The target is a DNA alkylation repair protein from Bacillaceae, possibly one domain of it: MNSYIQELVNVYSKHTDVEYAEWSKKYLRNQFEFLGIRSPIRRTLTKQFMKEHGLPTESNRKDIILMLWDLPEREYQKAALDILEKEKKNLCAEDMPWLVNLIVSK

The starting binder is a nanobody, numbered sequentially along its chain: QVQLVESGGGLVQAGGSLRLSCAASRSVFSLYYMGWYRQAPGKQRELVADIFDDGDTDYADSVKGRFTIARDNAKNTAYLQMNSLKPEDTAVYYCNAVQDSGSIEELWGQGTQVTVSS

Modelled complex:
Amino acid sequence: MNSYIQELVNVYSKHTDVEYAEWSKKYLRNQFEFLGIRSPIRRTLTKQFMKEHGLPTESNRKDIILMLWDLPEREYQKAALDILEKEKKNLCAEDMPWLVNLIVSK
Amino acid sequence: QVQLVESGGGLVQAGGSLRLSCAASRSVFSLYYMGWYRQAPGKQRELVADIFDDGDTDYADSVKGRFTIARDNAKNTAYLQMNSLKPEDTAVYYCNAVQDSGSIEELWGQGTQVTVSS
């Protein structure tokens, strides 16, 4: 159990909306699960989370991104992308193979 | 109750410019996020540009290089400078914001019409 992931899950879980989640799932033809967090709110929560808890370390960055990617709800993959955007200057050539695999998987 | 008030819309010829403003009335809370969305008849509302209180911005691909978003945090106001306007930019433009008034909530304006004639 990763404490960084657990904290992000706790933050997002306080702002879920079941009706919006079902609407989003229907709208995308049941291809994804959703928590039901509207994009401006989700992005705000993620920026506040990164400000309060920091970014992943070099040693755990890949594991954190992959764990978020494997969660069922689409908002967690969007959070992973937000974190990667903030870390783009810290990524190196060794990261490209696993980053490419993420892009093609979803 | 806090309201977002848009201004600066109107009719303009293609190639022209408009500047939209969005001000939060009576807000005593910081706005974390301000954004502009637009909706043309028969289409879904789409993000045009947004800006966070730290200055981070994002733009739709269709407006990059033509539109610029800015904000004045002291006035709780966002601006959208729209240059090189095209007929396909014709839409109702809506202001959107996120505040923390005890809970994190979205605010929406009523919209302002922008019409670009060929």
């Amino acid at each position: 159990m990763n404490s960084y992931i657990q904290e992000l899950v706790n933050v997002y879980s306080k702002h879920t909306d079941v009706e919006y989640a079902e609407w989003s799932k229907k709208y995308l033809r049941n291809q994804f699960e959703f928590l039901g967090i509207r994009s401006p709110i989700r992005r705000t929560l993620t920026k506040q989370f990164m400000k309060e808890h920091g970014l992943p370390t070099e040693s755990n960055r890949k594991d954190i991104i992959l764990m978020l990617w494997d969660l069922p709800e689409r908002e967690y993959q969007k959070a992973a992308l937000d974190i990667l955007e903030k870390e783009k200057k810290n990524l190196c050539a060794e990261d490209m193979p696993w980053l490419v695999n993420l892009i093609v998987s979803k | 109750q806090v309201q977002l008030v848009e201004s600066g819309g109107g009719l303009v010829q293609a190639g022209g410019s408009l500047r939209l403003s969005c001000a939060a009335s009576r807000s005593v809370f910081s706005l974390y996020y301000m954004g502009w969305y637009r909706q043309a008849p028969g289409k879904q509302r789409e993000l045009v540009a947004d800006i966070f209180d730290d200055g981070d911005t994002d733009y739709a691909d269709s407006v990059k290089g033509r539109f610029t978003i800015a904000r004045d945090n002291a006035k709780n106001t966002a601006y959208l400078q729209m240059n090189s306007l095209k007929p396909e930019d014709t839409a109702v433009y809506y202001c959107n914001a996120v505040q923390d008034s005890g809970s994190i909530e979205e605010l929406w304006g009523q919209g302002t019409q922008v019409t670009v004639s060929s």

All structures and binding effects here come from computation, not from measurement.

## Round 1: D56T, N96H, E105D

D56T removes a CDR2 carboxylate that forms salt bridges with the target's Lys47 and Lys86. N96H and E105D alter CDR3 residues that only graze the target's Pro40 and Ile41, respectively. The predicted effect is strongly negative, so the starting design remains the baseline. The variant has no reliable placement on the target. Losing an acid between two lysines is a plausible cause, although the three mutations cannot be separated.

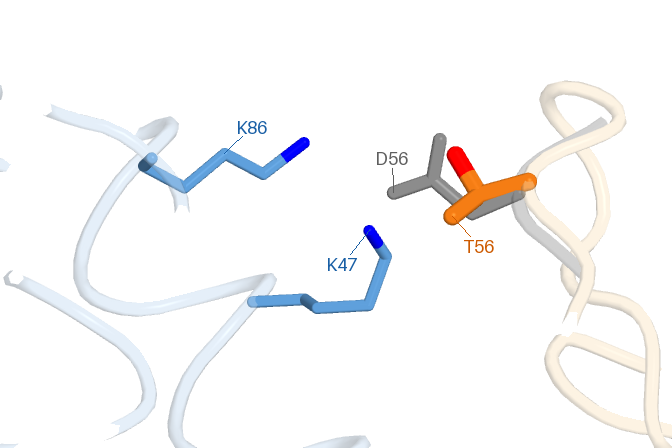
D56T laid onto the baseline pose, with the old side chain gray, the new one orange, and the target's Lys47 and Lys86 blue. Throughout, dashed lines are the polar contacts of just the one model drawn; the text follows the consensus of the predictions, so the two can differ.

## Round 2: Y33H, D50P, F52Y, D54Y

Y33H changes a ring resting on the target's Pro40, and F52Y one lying against its Arg43, Thr44 and Lys47. D50P and D54Y remove the acids paired with that arginine and lysine. This variant is expected to be a much weaker binder and is dropped. No convincing complex emerges, perhaps because two salt bridges go at once and proline can distort a strand.

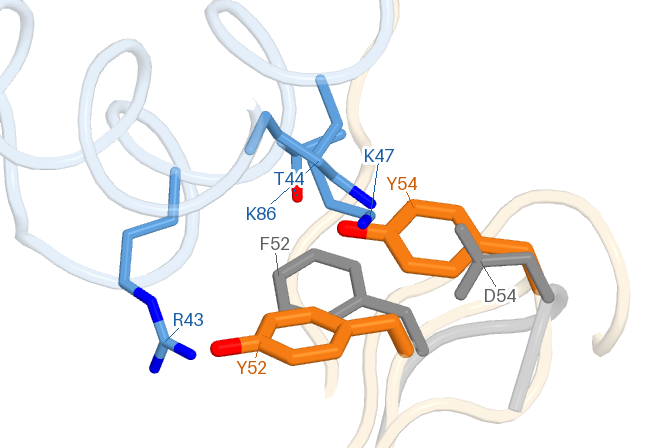
F52Y and D54Y overlaid on the baseline near target Arg43, Thr44 and Lys47.

## Round 3: D56V, E106K

D56V puts a hydrophobic group where the binder's Asp56 meets the target's Lys47 and Lys86, while E106K reverses a charge lying against the target's Pro40 and Ile41. The pair is predicted to be very harmful, and the baseline stands. The binding geometry is uncertain, but shedding two acids and adding a lysine probably suits this basic surface poorly.

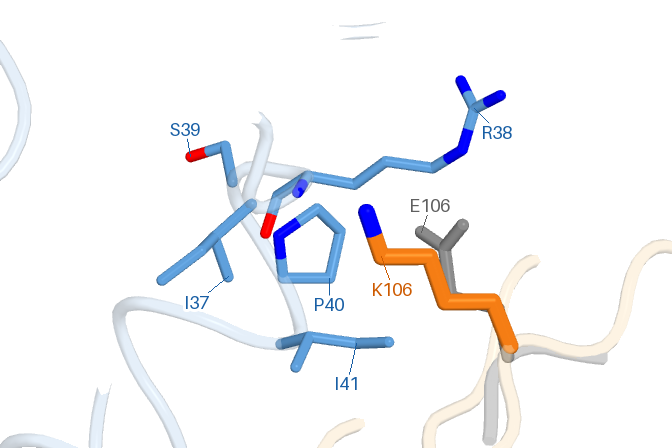
E106K overlaid on the baseline beside target Arg38, Pro40 and Ile41.

## Round 4: D58G, E106G

Glycine replaces both the binder's Asp58, which brushes the target's Arg43, and its Glu106, which leans on the target's Pro40 and Ile41. The modelled interface deteriorates sharply, and neither mutation is kept. With no trustworthy pose to inspect, I suspect some mix of lost packing, lost negative charge and a looser backbone.

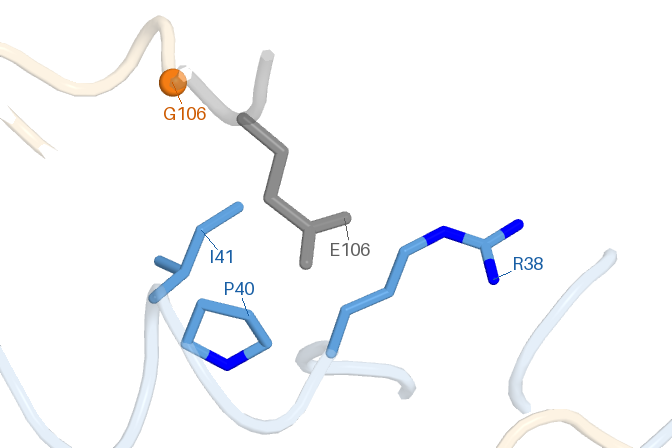
E106G with target Arg38, Pro40 and Ile41.

## Round 5: Y32T, D50E, D54Q

Y32T removes a ring that contacts the target's Thr44 and Gln48 and hydrogen bonds to the latter. D50E lengthens the acid paired with the target's Arg43, and D54Q neutralizes one paired with its Lys47. The predicted effect is heavily negative, leaving the baseline in place. The variant cannot be docked with confidence. Lost ring packing, a lost salt bridge or a displaced carboxylate could each contribute.

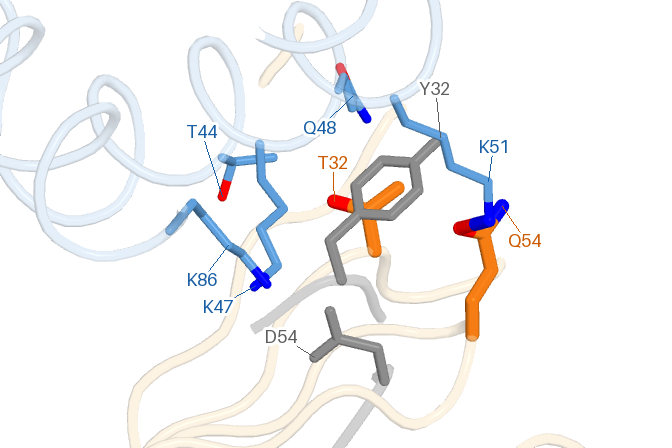
Y32T and D54Q near target Thr44, Lys47 and Gln48.

## Round 6: Y33L, D53N, Q99R, G102S

Y33L swaps the ring on the target's Pro40 for an aliphatic side chain; D53N, Q99R and G102S affect residues with no persistent contact. The set is predicted to be harmless but brings no gain, so it is not adopted.

The binder's Leu33 now lies against the target's Arg43, Thr44 and Lys47. Binder residues Tyr37, Leu47 and Asp50 pick up the target's Pro40, Arg43 and Lys47, respectively. Meanwhile the binder's Tyr32 loses its hydrogen bond and its packing on the target's Thr44, and its Phe52 leaves the target's Arg43. Gains and losses seem to cancel.

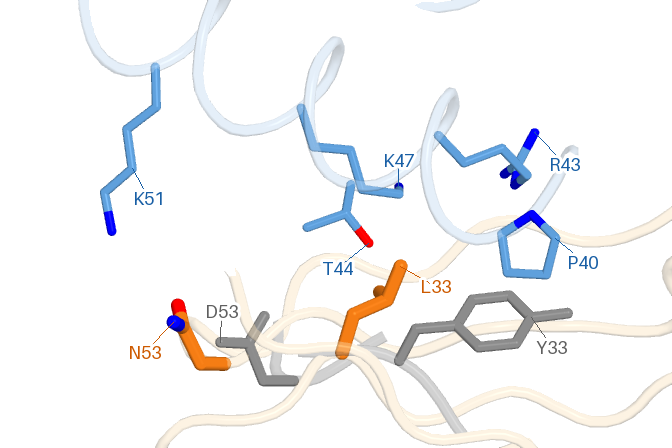
Y33L and D53N with target Pro40, Arg43, Thr44, Lys47 and Lys51.

## Round 7: Y32K, Y33L

Two CDR1 rings are replaced: Y32K takes the one on the target's Thr44 and Gln48, and Y33L the one on its Pro40. The modelled interface improves, and this becomes the baseline. The binder's Lys32 keeps the Thr44 contact and its Leu33 stays on Pro40, while its Asp100 takes over hydrogen bonding to Gln48. Slimmer side chains may let the loops settle better against the helix, though neither mutation can be credited alone.

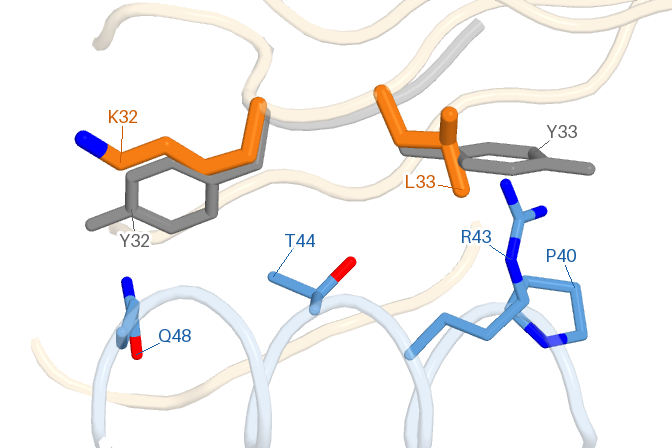
Y33L and Y32K with target Pro40, Thr44 and Gln48.

## Round 8: L33G, D54T, D56G

L33G strips away the side chain on the target's Pro40. D54T and D56G remove both acids paired with its Lys47, one of which also reaches its Lys86. A far weaker binder is expected, and the variant is discarded. It finds no dependable pose, plausibly because it gives up hydrophobic contact and charge pairing together.

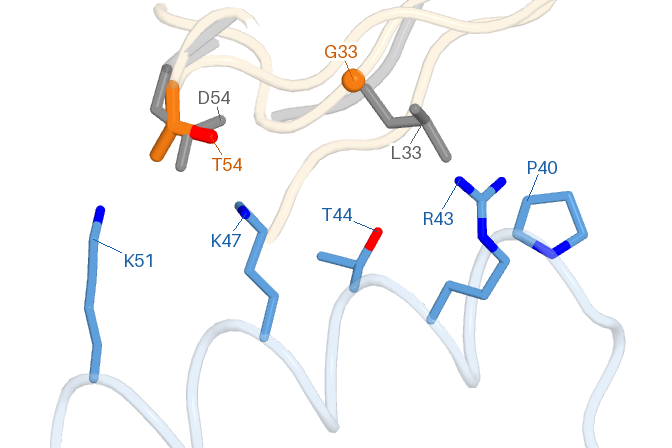
L33G and D54T superposed on the baseline near target Pro40 and Lys47.

## Round 9: D50L, D56S, N96G

D50L removes the charge facing the target's Arg43, D56S the one facing its Lys47 and Lys86, and N96G a side chain skimming its Pro40. Together they are predicted to be severely harmful, so the baseline holds. No clear binding mode survives. Leucine roughly matches aspartate in shape, but neither it nor serine can balance a positive charge, which may explain the loss.

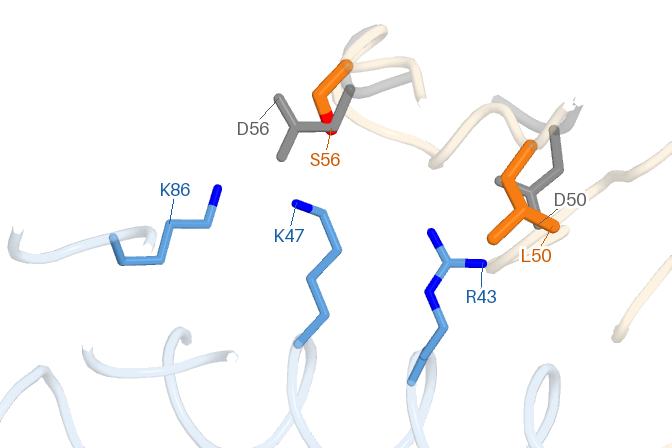
D50L and D56S laid onto the baseline pose by target Arg43, Lys47 and Lys86.

## Round 10: D58Y, N96I, E105Q

The binder's Asp58, Asn96 and Glu105 make only glancing contact with the target's Arg43, Pro40 and Ile41, respectively, and become tyrosine, isoleucine and glutamine. The predicted effect is positive, and all three join the baseline.

The new Tyr58 lies against the target's Arg43 and Glu85, Ile96 sits on the target's Pro40, and Gln105 stays peripheral. In the framework, Tyr37 packs against and hydrogen bonds to the target's Ser39, and Leu47 meets the target's Arg43. The binder's Asp100 loses its hydrogen bond, and its Glu106 moves off Pro40. Turning marginal contacts into real packing probably outweighs those losses.

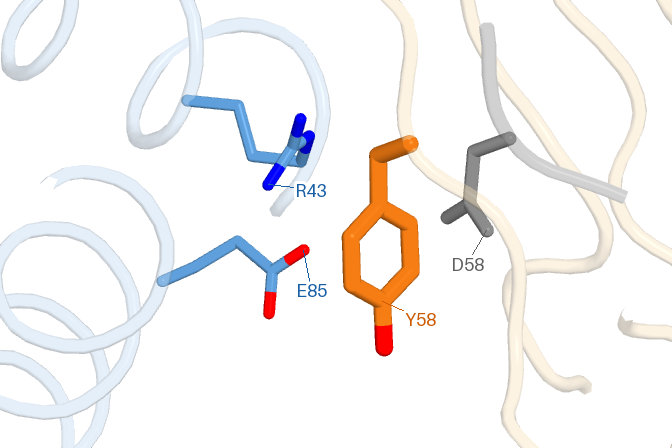
D58Y with target Arg43 and Glu85.

## Round 11: K32Y, G102P

K32Y restores tyrosine where the lysine now only skims the target's Thr44 and Gln48, and G102P replaces a CDR3 glycine with no lasting contact. The modelled interface deteriorates badly, and the pair is set aside. There is no credible complex to explain why. Proline might restrict the loop unfavorably in this sequence, but that is conjecture.

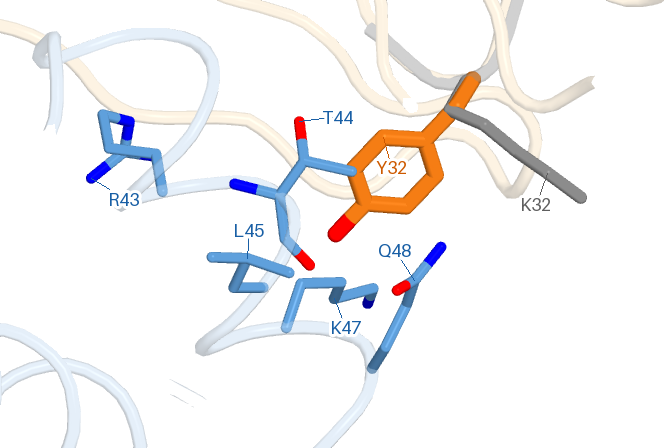
K32Y overlaid on the baseline near target Thr44, Lys47 and Gln48.

## Round 12: S101R, Q105E

S101R changes a CDR3 serine that has no stable partner, and Q105E returns an acid to the fringe of the target's Ile41. The predicted effect is neutral, and the baseline is unchanged. The binder's Arg101 finds no partner either, and its Glu105 remains marginal. This suggests that E105Q contributed little in round 10.

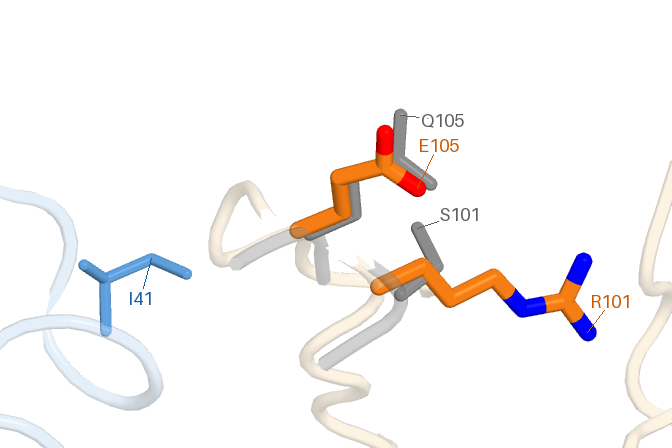
Q105E and S101R with target Ile41.

## Round 13: K32R, D50S, D54R, D56V

K32R alters a light contact with the target's Thr44 and Gln48. D50S, D54R and D56V remove all three CDR2 acids that pair with its Arg43, Lys47 and Lys86. The result is expected to be a much weaker binder and is not kept. Its placement is unresolved; presumably a loop that has turned from negative to positive no longer complements this basic patch.

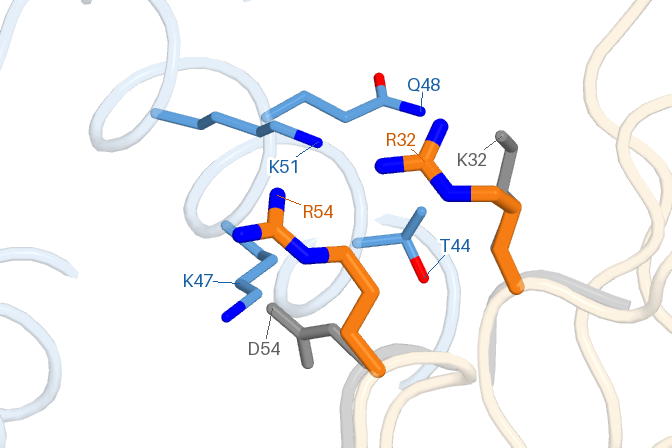
K32R and D54R superposed on the baseline by target Thr44, Lys47 and Gln48.

## Round 14: Y58R, I96L, Q105R, E106I

Y58R replaces the ring on the target's Arg43 and Glu85, I96L reshapes the contact with its Pro40, and Q105R adds charge near its Ile41. E106I removes an acid that touches Ile41 and now forms a salt bridge with the target's Arg38. The combination is predicted to be highly harmful, and the baseline stays. No reliable pose is found, but adding two arginines while removing an acid seems a poor match for the target's own arginines.

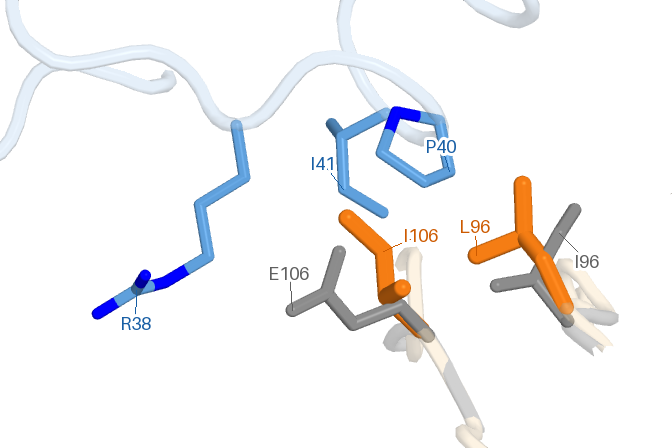
E106I and I96L overlaid on the baseline beside target Arg38, Pro40 and Ile41.

## Round 15: S30R, K32Y, Y58D, Q105E

S30R changes a residue without regular contact, and the other three mutations are reversions. K32Y and Q105E affect faint contacts with the target's Thr44, Gln48 and Ile41, while Y58D removes the ring on its Arg43 and Glu85. The predicted effect is strongly negative, so none is retained.

The binder's Asp58 forms a salt bridge with Arg43, its Tyr32 meets Thr44, and its Gln44 hydrogen bonds to the target's Tyr27. A close approach of its Lys64 to the target's Lys88 also disappears. However, framework Tyr37 and Leu47 lose their packing on the target's Ser39 and Arg43. That packing and the Tyr58 ring may matter more than the new polar contacts, although the other mutations could share the blame.

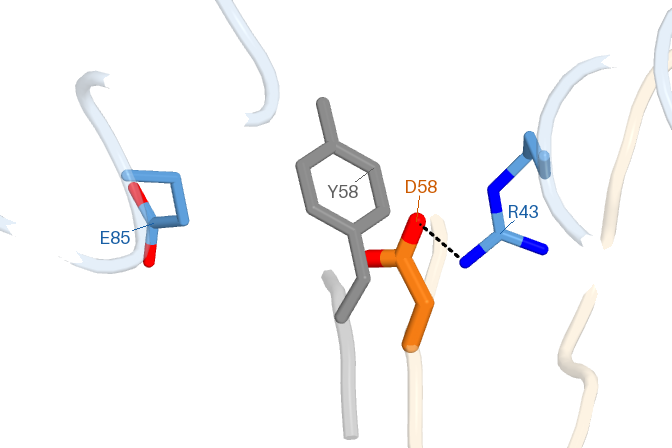
Y58D with target Arg43 and Glu85.

## Round 16: K32F, F52Y, V98K, I104S

K32F changes the light contact with the target's Thr44 and Gln48, and F52Y adds a hydroxyl to the ring on its Arg43, Thr44 and Lys47. V98K and I104S replace hydrophobic residues that together cover its Pro40, Ile41 and Thr44. The modelled interface deteriorates greatly, and the baseline is retained. The pose is doubtful, and placing charged and polar groups on a largely nonpolar patch is a likely cost.

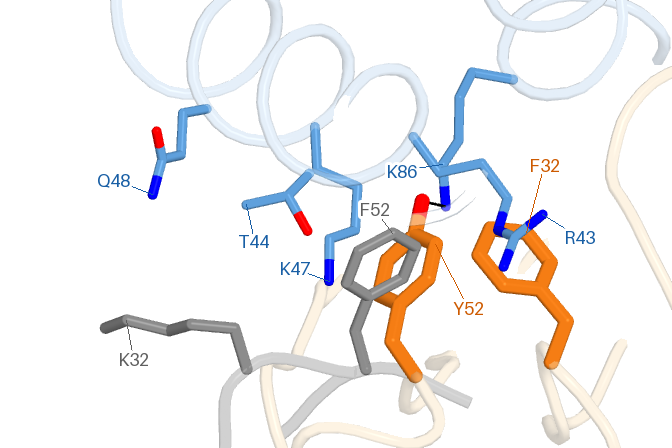
F52Y and K32F with target Arg43, Thr44, Lys47 and Gln48.

## Round 17: L33Q, F52Y, D56N, I104V

L33Q makes the contact with the target's Pro40 polar, and F52Y again modifies the ring by its Arg43, Thr44 and Lys47. D56N neutralizes the partner of its Lys47 and Lys86, while I104V shortens a side chain on its Ile41 and Thr44. This variant is expected to be a far weaker binder and is left behind. It has no well-defined pose, which hints that preserving approximate shape is insufficient when polarity and charge change.

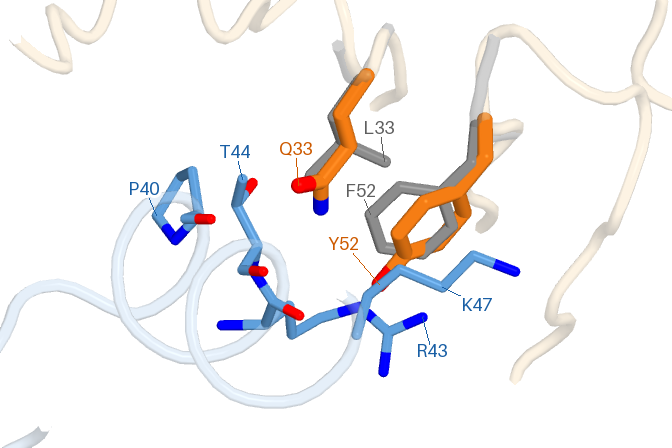
F52Y and L33Q laid onto the baseline pose near target Pro40, Arg43, Thr44 and Lys47.

## Round 18: F29S, K32Y, S101R, G102P

K32Y replaces the lysine grazing the target's Thr44 and Gln48; F29S, S101R and G102P change loop residues with no sustained contact. The set is predicted to be helpful and becomes the baseline.

The binder's Tyr32 now lies across the target's Thr44, Lys47 and Gln48, while the other three still make no consistent contact. K32Y and G102P fared very poorly in round 11, so F29S, S101R or both must change their effect. Altered loop conformation is a possibility, but the contacts do not explain the rescue.

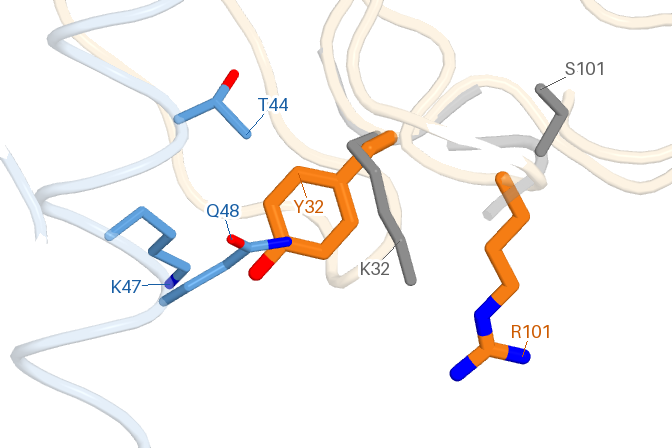
K32Y and S101R with target Thr44, Lys47 and Gln48.

## The resulting design

The round 18 design is the best overall and is expected to be a much stronger binder than the start. It carries F29S, Y33L, D58Y, N96I, S101R, G102P and E105Q, and its interface is modelled with confidence.

Its sequence is: QVQLVESGGGLVQAGGSLRLSCAASRSVSSLYLMGWYRQAPGKQRELVADIFDDGDTYYADSVKGRFTIARDNAKNTAYLQMNSLKPEDTAVYYCIAVQDRPSIQELWGQGTQVTVSS

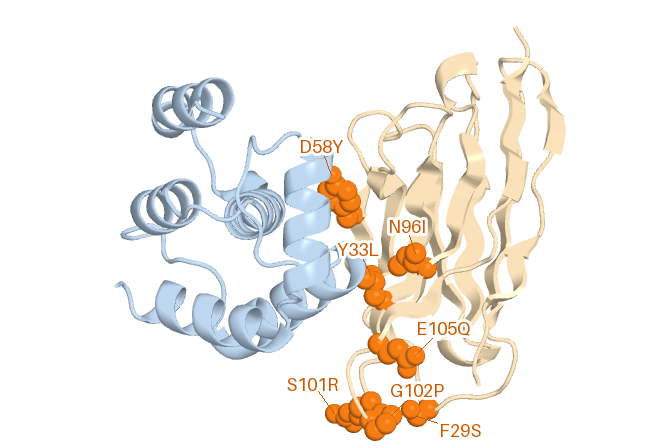
The final complex, with the target pale blue, the binder pale orange, and side chains that differ from the start as orange spheres.

## What this target wants

The predictions favor acids facing the target's basic residues: binder Asp50 against Arg43, Asp54 against Lys47, Asp56 between Lys47 and Lys86, and Glu106 against Arg38. Every variant that alters one of these acids fares far worse, although always alongside other mutations.

They also favor aliphatic side chains at binder positions 33, 96, 98 and 104, covering the target's Pro40, Ile41, Thr44 and Leu45. Aromatic rings at binder positions 32, 52 and 58 extend the packing over the target's Arg43, Thr44, Lys47, Gln48 and Glu85. The framework contributes too, with Tyr37, Leu47 and Trp108 on the target's Ser39, Arg43 and Pro40, respectively.

The models argue against neutralizing or reversing the paired acids, and against putting glycine or polar groups in place of the hydrophobic contacts. F52Y appears only in much poorer variants, so phenylalanine is the safer choice there. Loop residues that make no contact can still change the predicted outcome, and are best judged in combination.